# Designing a minibinder for a Cyclobacteriaceae multi-sensor hybrid histidine kinase

Target sequence: MDQGQKKLYNLVNLEEISGGSQEFINEMIKLFISQAEITIDGFNQAINKKDFATIRDLAHQIKPSIDNIKITTLMPIIREVERLAETEGTSENLALNIDTVNSELEIVIQQLQMELN

Starting binder: NIDEEEFRKLAQEIIKLLYMIRIFGINTPEIRRELKEAIEELKKLLGLSDDEVEELEKMAEKAENGGLSFVEFKKYLQKLYKKAQSQ

Predicted complex (target, then binder):
């Protein structure tokens, strides 16, 4: 159950500006979890509707958050989702990359939820 | 003799609001009002002149747009506090 416990993120940027406030860090973590959940749901709905513009916009909007908490394995994949949605939306690679993004975000959400507890 | 705890709370509130705007794209009229109110409270706490408030707003805009890191902005706020404390 508690296998492969590598954190997929690093909170150093939040810690540097938190002034030692765990409340600040927790509030920002909660905002990221909410954004990630919205993004996963949005990807699933948009891919079914072939709404590539929404896929592109969701991928674009979450990039600053992914970068800020250093989910470094996800950044190239989310960039590819954005690129494919813009130029090659019917490619089966778009759906495959979305599945990968969603799977990794689910893991990040679980790990971040443990920070809150 | 300036309340350090009050300064830290205001500075953290300003940084939080700028972070929400820049990182999460949360840029509603309510968030903008909260930011303006926090800056006004900081002006009162530190006794900032109108020119100092104008500079603070420009620095906050840079932090919001990515032209200034949040760490650099935090250091700028701490400089304002230390200057006001020495007066």
């Amino acid at each position: 159950m508690d296998q492969g416990q590598k954190k997929l993120y690093n909170l150093v940027n939040l810690e540097e500006i938190s002034g030692g406030s765990q409340e600040f860090i927790n509030e920002m973590i909660k905002l990221f979890i909410s954004q990630a959940e919205i993004t996963i749901d949005g990807f699933n709905q948009a891919i079914n509707k072939k709404d590539f513009a929404t896929i592109r916009d969701l991928a674009h909007q979450i990039k600053p958050s992914i970068d800020n908490i250093k989910i470094t394995t996800l950044m190239p994949i989310i960039r590819e989702v954005e690129r494919l949605a813009e130029t090659e939306g019917t490619s089966e690679n778009l759906a495959l990359n979305i599945d990968t993004v969603n799977s990794e975000l689910e893991i990040v959400i679980q790990q971040l939820q443990m920070e809150l507890n | 003799n300036i309340d350090e705890e009050e300064f830290r709370k205001l500075a953290q509130e300003i940084i939080k609001l700028l972070y929400m705007i820049r990182i999460f794209g949360i840029n509603t009229p309510e968030i903008r009002r909260e930011l303006k109110e926090a800056i006004e409270e900081l002006k009162k706490l530190l006794g900032l002149s109108d020119d100092e408030v104008e500079e603070l707003e420009k620095m906050a805009e840079k932090a919001e747009n990515g032209g200034l890191s949040f760490v650099e902005f935090k250091k700028y706020l701490q400089k304002l506090y230390k200057k006001a404390q020495s007066q």

All structures and outcomes here are computed predictions, plausible but untested by experiment.

## Q12N, K16I and F70Y

Binder Q12 grazes target S18 and F24. Binder K16 lies against target F24 and M28 and forms a salt bridge with E27, while binder F70 rests on target I17. How should a design with Q12N, K16I and F70Y rank against the starting parent sequence?

Far below it, by prediction. No reliable bound arrangement emerges, so contacts cannot show which replacement is responsible.

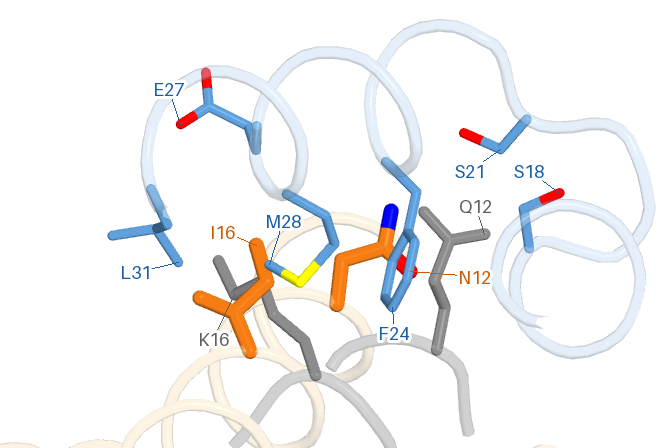
K16I and Q12N near target S18, S21, F24, E27, M28 and L31, with old side chains gray, new ones orange and target residues blue. The close-ups each come from a single predicted structure, whose polar contacts are dashed; the text follows the consensus of the predictions, so the two can differ.

## F70Y

Is F70Y alone, adding a hydroxyl to the ring on target I17, beneficial, detrimental or neutral?

Detrimental, in the model. Tyrosine still meets I17, but binder K74 loses its hydrogen bond to the backbone of target E16. The hydroxyl may disturb the local fit.

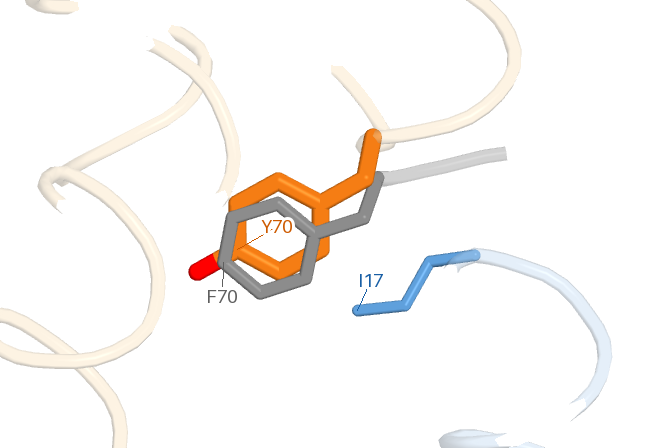
F70Y beside target I17.

## Q12N

Q12N shortens the amide side chain that brushes target S18 and F24. Is binding weaker or stronger?

Weaker, by prediction. Asparagine skims those residues and target S21, and binder I15 gains contact with target F24. These changes do not explain the loss.

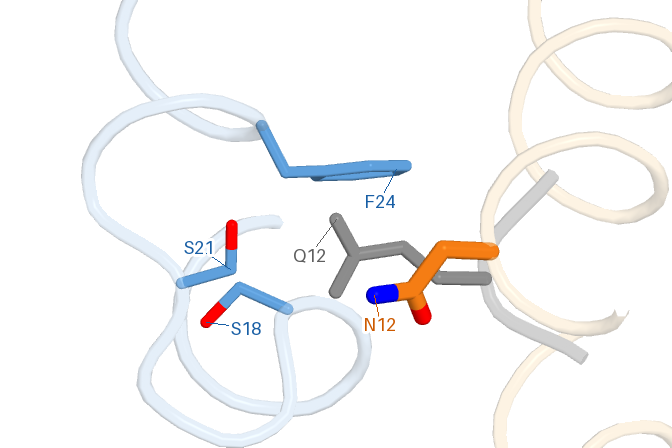
Q12N near target S18, S21 and F24.

## F24Y, V71L and K74Y

Binder F24 sits against target L31 and F32. Binder V71 touches target E16, whose backbone bonds to binder K74. Do F24Y, V71L and K74Y weaken or strengthen the grip?

They greatly weaken the predicted grip. Binder Y24 hydrogen-bonds to target L31's backbone and reaches Q35 and S65, but leaves F32. Binder L71 stays on target E16, while binder Y74 loses the backbone bond. No single replacement can be blamed.

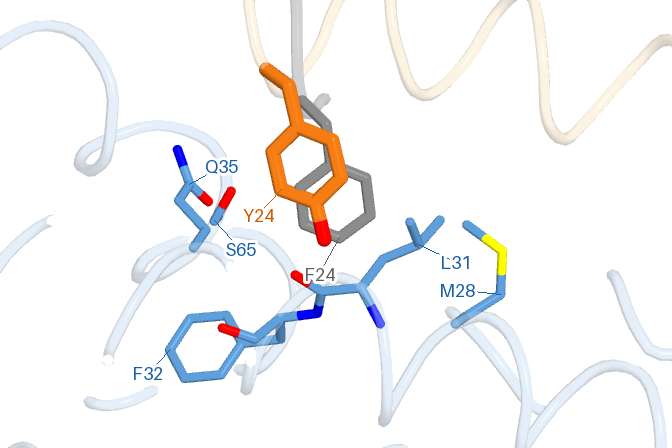
F24Y among target M28, L31, F32, Q35 and S65.

## R8Y

Binder R8 has no lasting contact with the target. Does R8Y favor binding or disfavor it?

Neither, the model suggests. Tyrosine finds no steady partner either, which probably explains the indifference. The parent sequence keeps R8.

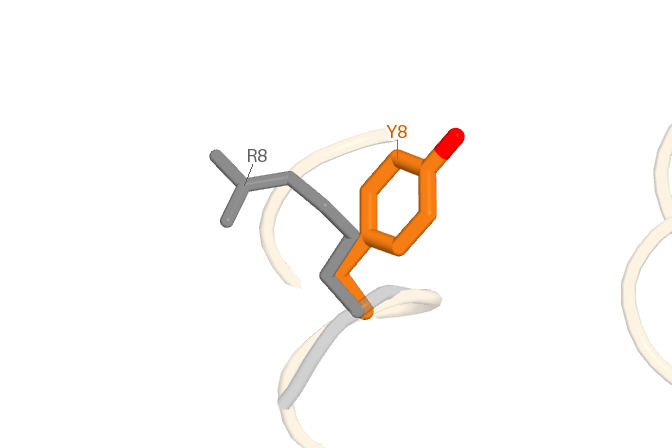
R8Y, with no target residue near enough to draw.

## F24W

F24W enlarges the binder ring resting on target L31 and F32. Does binding get worse or better?

Much worse, as modelled. Tryptophan adds target M28 and Q35 to its neighbors, but binder I23 loses its backbone hydrogen bond to target S65. The extra bulk may pry the adjacent surfaces apart.

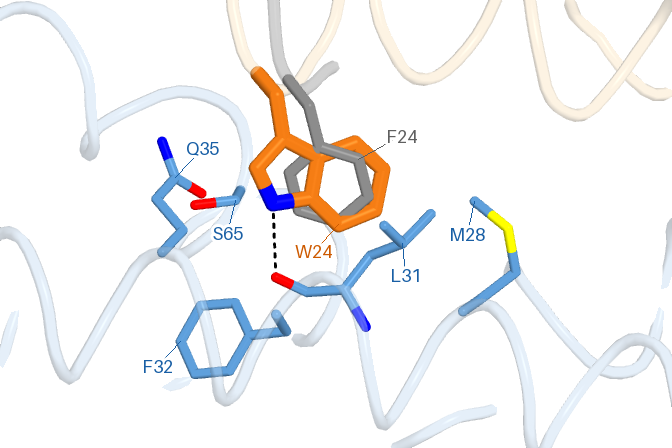
F24W among target M28, L31, F32, Q35 and S65.

## K16N

Binder K16 offers its hydrocarbon stem to target F24 and M28 and its positive tip to E27. Where should K16N rank?

Its predicted place is far below the parent sequence. Asparagine retains only target F24, which binder Y19 now also touches, and binder K74 loses its backbone bond. Lysine's reach and charge probably both matter.

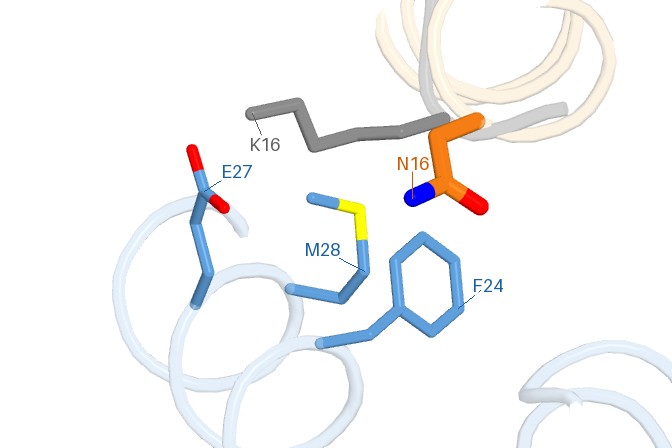
K16N near target F24, E27 and M28.

## V71L

Binder V71 leans on target E16. Which label suits V71L: beneficial, detrimental or neutral?

Neutral, by prediction, so valine stays. Leucine only grazes target E16 and I17, suggesting that a modest change in nonpolar shape costs little here.

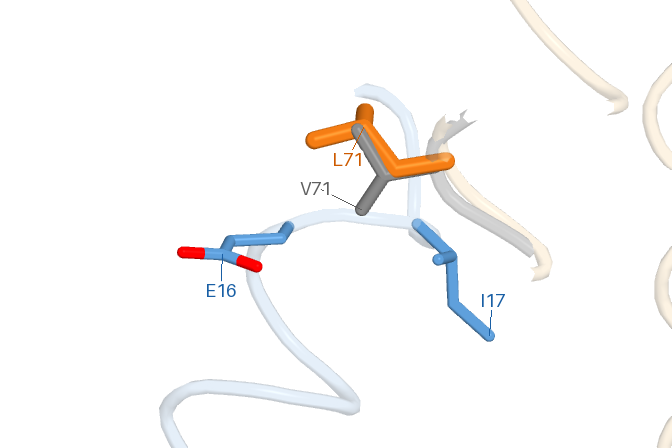
V71L beside target E16 and I17.

## K16Q, Y19E and K74R

Binder Y19 nestles among target L14, I17, M28 and N68, hydrogen-bonding to the last. Binder K16 and K74 hold target E27 and E16, respectively. Is binding weaker or stronger with K16Q, Y19E and K74R?

Much weaker, in the model. Binder Q16 lacks the salt bridge, and R74 bonds instead to target I17's backbone. Binder E19 keeps target M28 and N68 but leaves L14 and I17. Losing a charge pair and placing an acid on a greasy surface could both hurt.

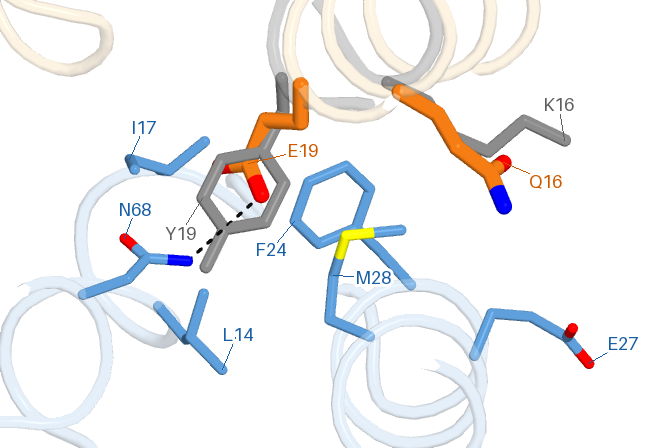
Y19E and K16Q near target L14, I17, F24, E27, M28 and N68.

## I23H

Binder I23 touches target S65 and N68, with its backbone bonded to S65. Does I23H loosen or tighten the hold?

It loosens the computed hold considerably. Histidine adds a hydrogen bond to target P64's backbone, yet binder I15 parts from target I17. Fitting the polar ring may strain packing elsewhere.

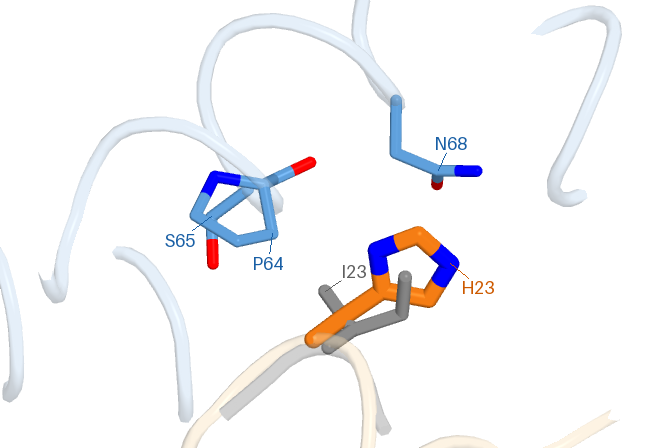
I23H near target P64, S65 and N68.

## K16D

K16D reverses the binder charge paired with target E27. Does it favor binding or disfavor it?

It is predicted to disfavor binding heavily. Like asparagine, aspartate keeps only target F24, and binder K74 again loses its bond. Short reach and a missing positive charge are likely shared causes, perhaps compounded here by repulsion.

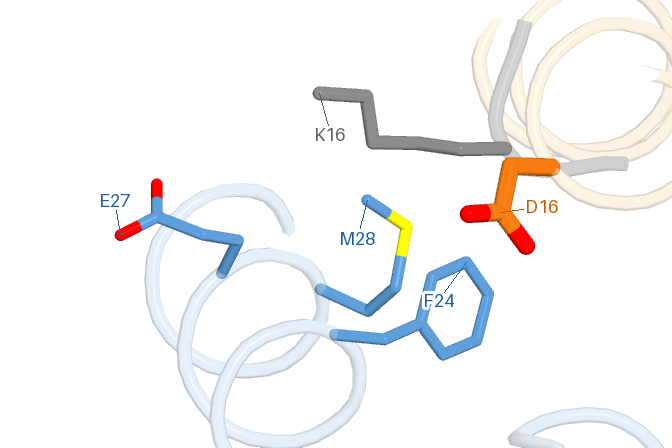
K16D near target F24, E27 and M28.

## Q12N, Y19M and F24Y

The parent sequence is still the original. Its Q12 skims target S18 and F24, its Y19 spans target L14, I17, M28 and N68, and its F24 meets target L31 and F32. Does binding get worse or better with Q12N, Y19M and F24Y?

Better, by prediction, and this design becomes the parent sequence. Binder N12 bonds to target S18's backbone and rests on target F24. Binder M19 fits against target I17, F24 and M28, while binder Y24 adds target Q35 and S65.

Flexible methionine may suit this hydrophobic patch, though its effect is never isolated. Since Q12N alone fares worse, the combination evidently matters.

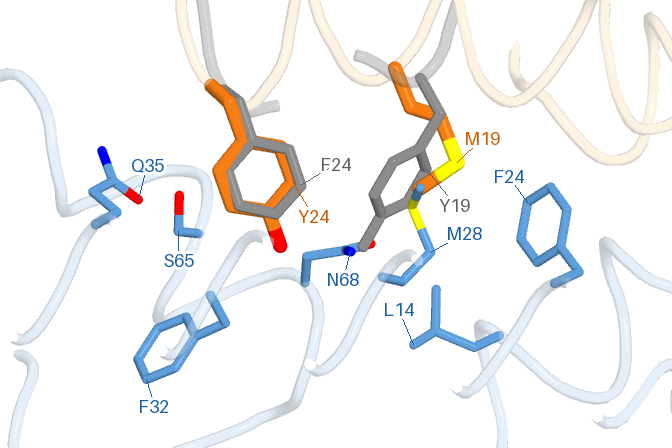
F24Y and Y19M among target L14, F24, M28, F32, Q35, S65 and N68.

## K74Y, Y76F and K82E

Binder K74 bonds to target E16's backbone and now touches I17, whereas binder Y76 and K82 have no steady target partners. How should K74Y, Y76F and K82E rank together?

Far below the parent sequence, as computed. Binder Y74 lies against target I17 and G19 without the hydrogen bond. The other replacements still make no lasting contact but might affect the binder's own helix, so the cause is unresolved.

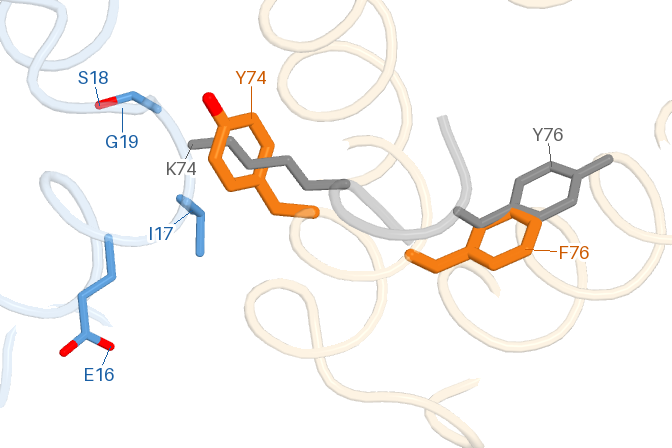
K74Y and Y76F, with target E16, I17, S18 and G19.

## K74F

K74F puts a wholly nonpolar ring in place of the lysine touching target E16 and I17. Is it beneficial, detrimental or neutral?

Beneficial, in the model, and it joins the parent sequence. Phenylalanine rests on target I17 and the binder shifts. Binder R8 reaches target G19, binder N12 bonds to target I17's backbone, and binder M19 trades target I17 for L31. Binder K16 leaves target F24 and M28 but keeps E27.

The bond to target E16 thus appears dispensable, perhaps because nonpolar packing and the new orientation compensate.

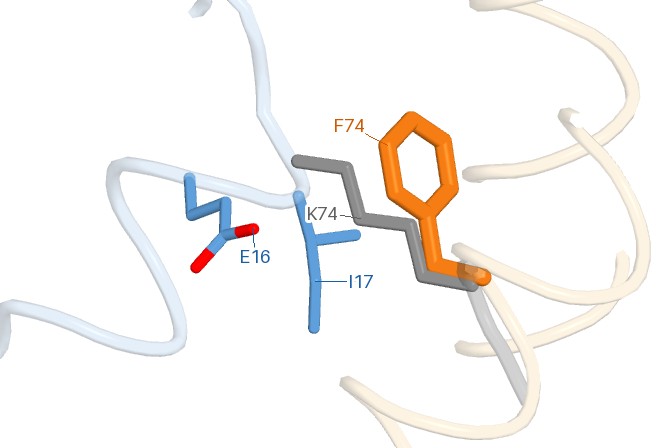
K74F beside target E16 and I17, with the old binder overlaid on the new pose.

## I23V, Y24E and F74L

Binder I23 now meets target L31 and Q35, binder Y24 meets target I38, and binder F74 meets target I17. Is binding weaker or stronger with I23V, Y24E and F74L?

Far weaker, by prediction, with no dependable placement on the target. Shrinking two nonpolar side chains and introducing a charge beside target I38 may together undermine hydrophobic packing.

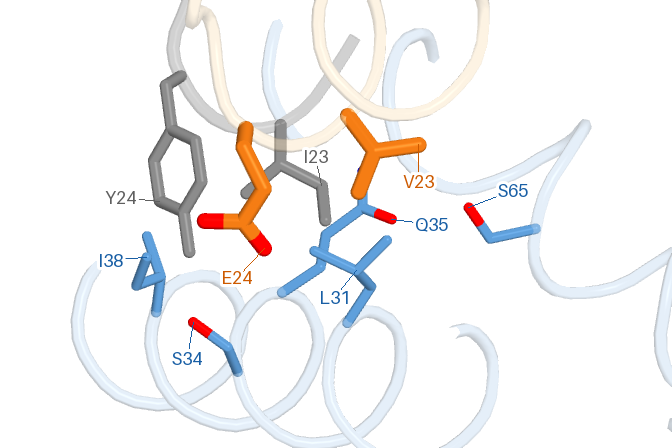
I23V and Y24E near target L31, S34, Q35, I38 and S65.

## R8D, M19Y and I23T

Binder R8 bonds to target I17's backbone and touches G19. Binder M19 covers target M28 and L31, and binder I23 covers target L31 and Q35. Do R8D, M19Y and I23T weaken or strengthen the grip?

They sharply weaken the modelled grip. The binder moves, its D8 loses steady contact, its Y19 meets target M28 and N68, and its T23 merely brushes target Q61 and S65. Binder M20 also leaves target L31. Uncovering that leucine may contribute, but the replacements' effects cannot be separated.

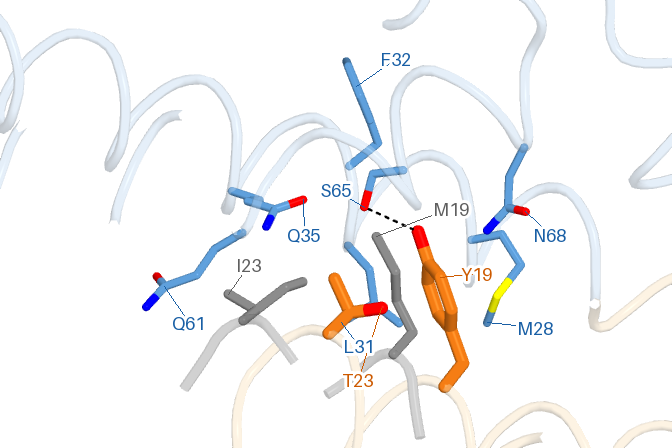
M19Y and I23T among target M28, L31, F32, Q35, Q61, S65 and N68.

## I15F, G66T and V71Y

Binder I15 lightly touches target I17, F24 and M28, binder loop residue G66 grazes target P64, and binder V71 rests on target N13 and I17. Does binding get worse or better with I15F, G66T and V71Y?

Much worse, the model predicts. Binder F15 settles on target I17 and F24, but binder T66 has no steady partner and Y71 only skims target E16 and I17. Binder N12 and R22 lose hydrogen bonds to target I17 and S65, respectively. The larger side chains may collectively spoil the fit.

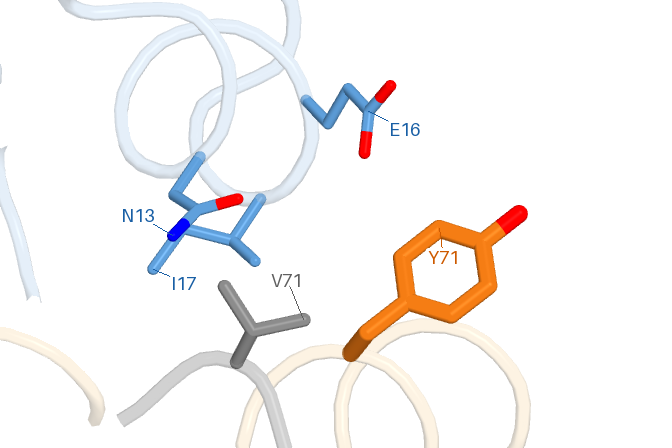
V71Y near target N13, E16 and I17.

## What this target wants

The best design carries Q12N, Y19M, F24Y and K74F, and is predicted to bind far better than the starting binder, with a confidently modelled interface.

Final sequence: NIDEEEFRKLANEIIKLLMMIRIYGINTPEIRRELKEAIEELKKLLGLSDDEVEELEKMAEKAENGGLSFVEFFKYLQKLYKKAQSQ

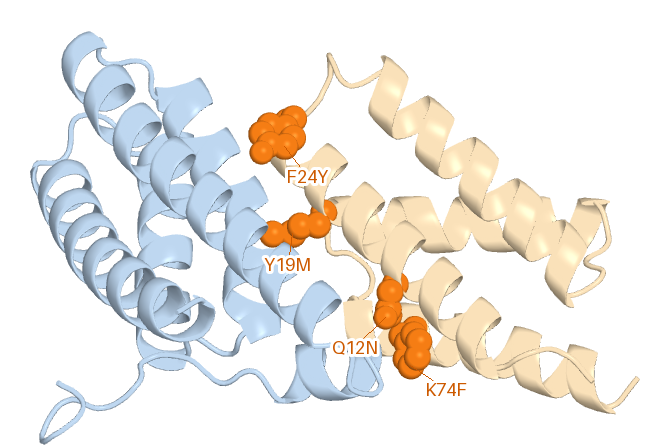
The final complex, with the target pale blue, the binder pale orange and the replaced side chains as orange spheres.

The predictions favor a hydrophobic center on the binder's first helix: flexible M19, M20 and branched I23 gather around target L31, with aromatic Y24 on target I38. On the fourth helix they favor nonpolar F70 against target M28, and compact V71 and aromatic F74 against target I17.

Polar contacts surround this center. The binder's long, positive K16 pairs with target E27, its R8 and N12 bond to target I17's backbone, and its R22 bonds to target S65.

On the starting binder, the predictions argue against asparagine or aspartate at 16, histidine at 23, tryptophan at 24, tyrosine at 70, and Q12N on its own. Acids at 19 or 24 and tyrosine at 74 also merit caution, although they appear only alongside other replacements.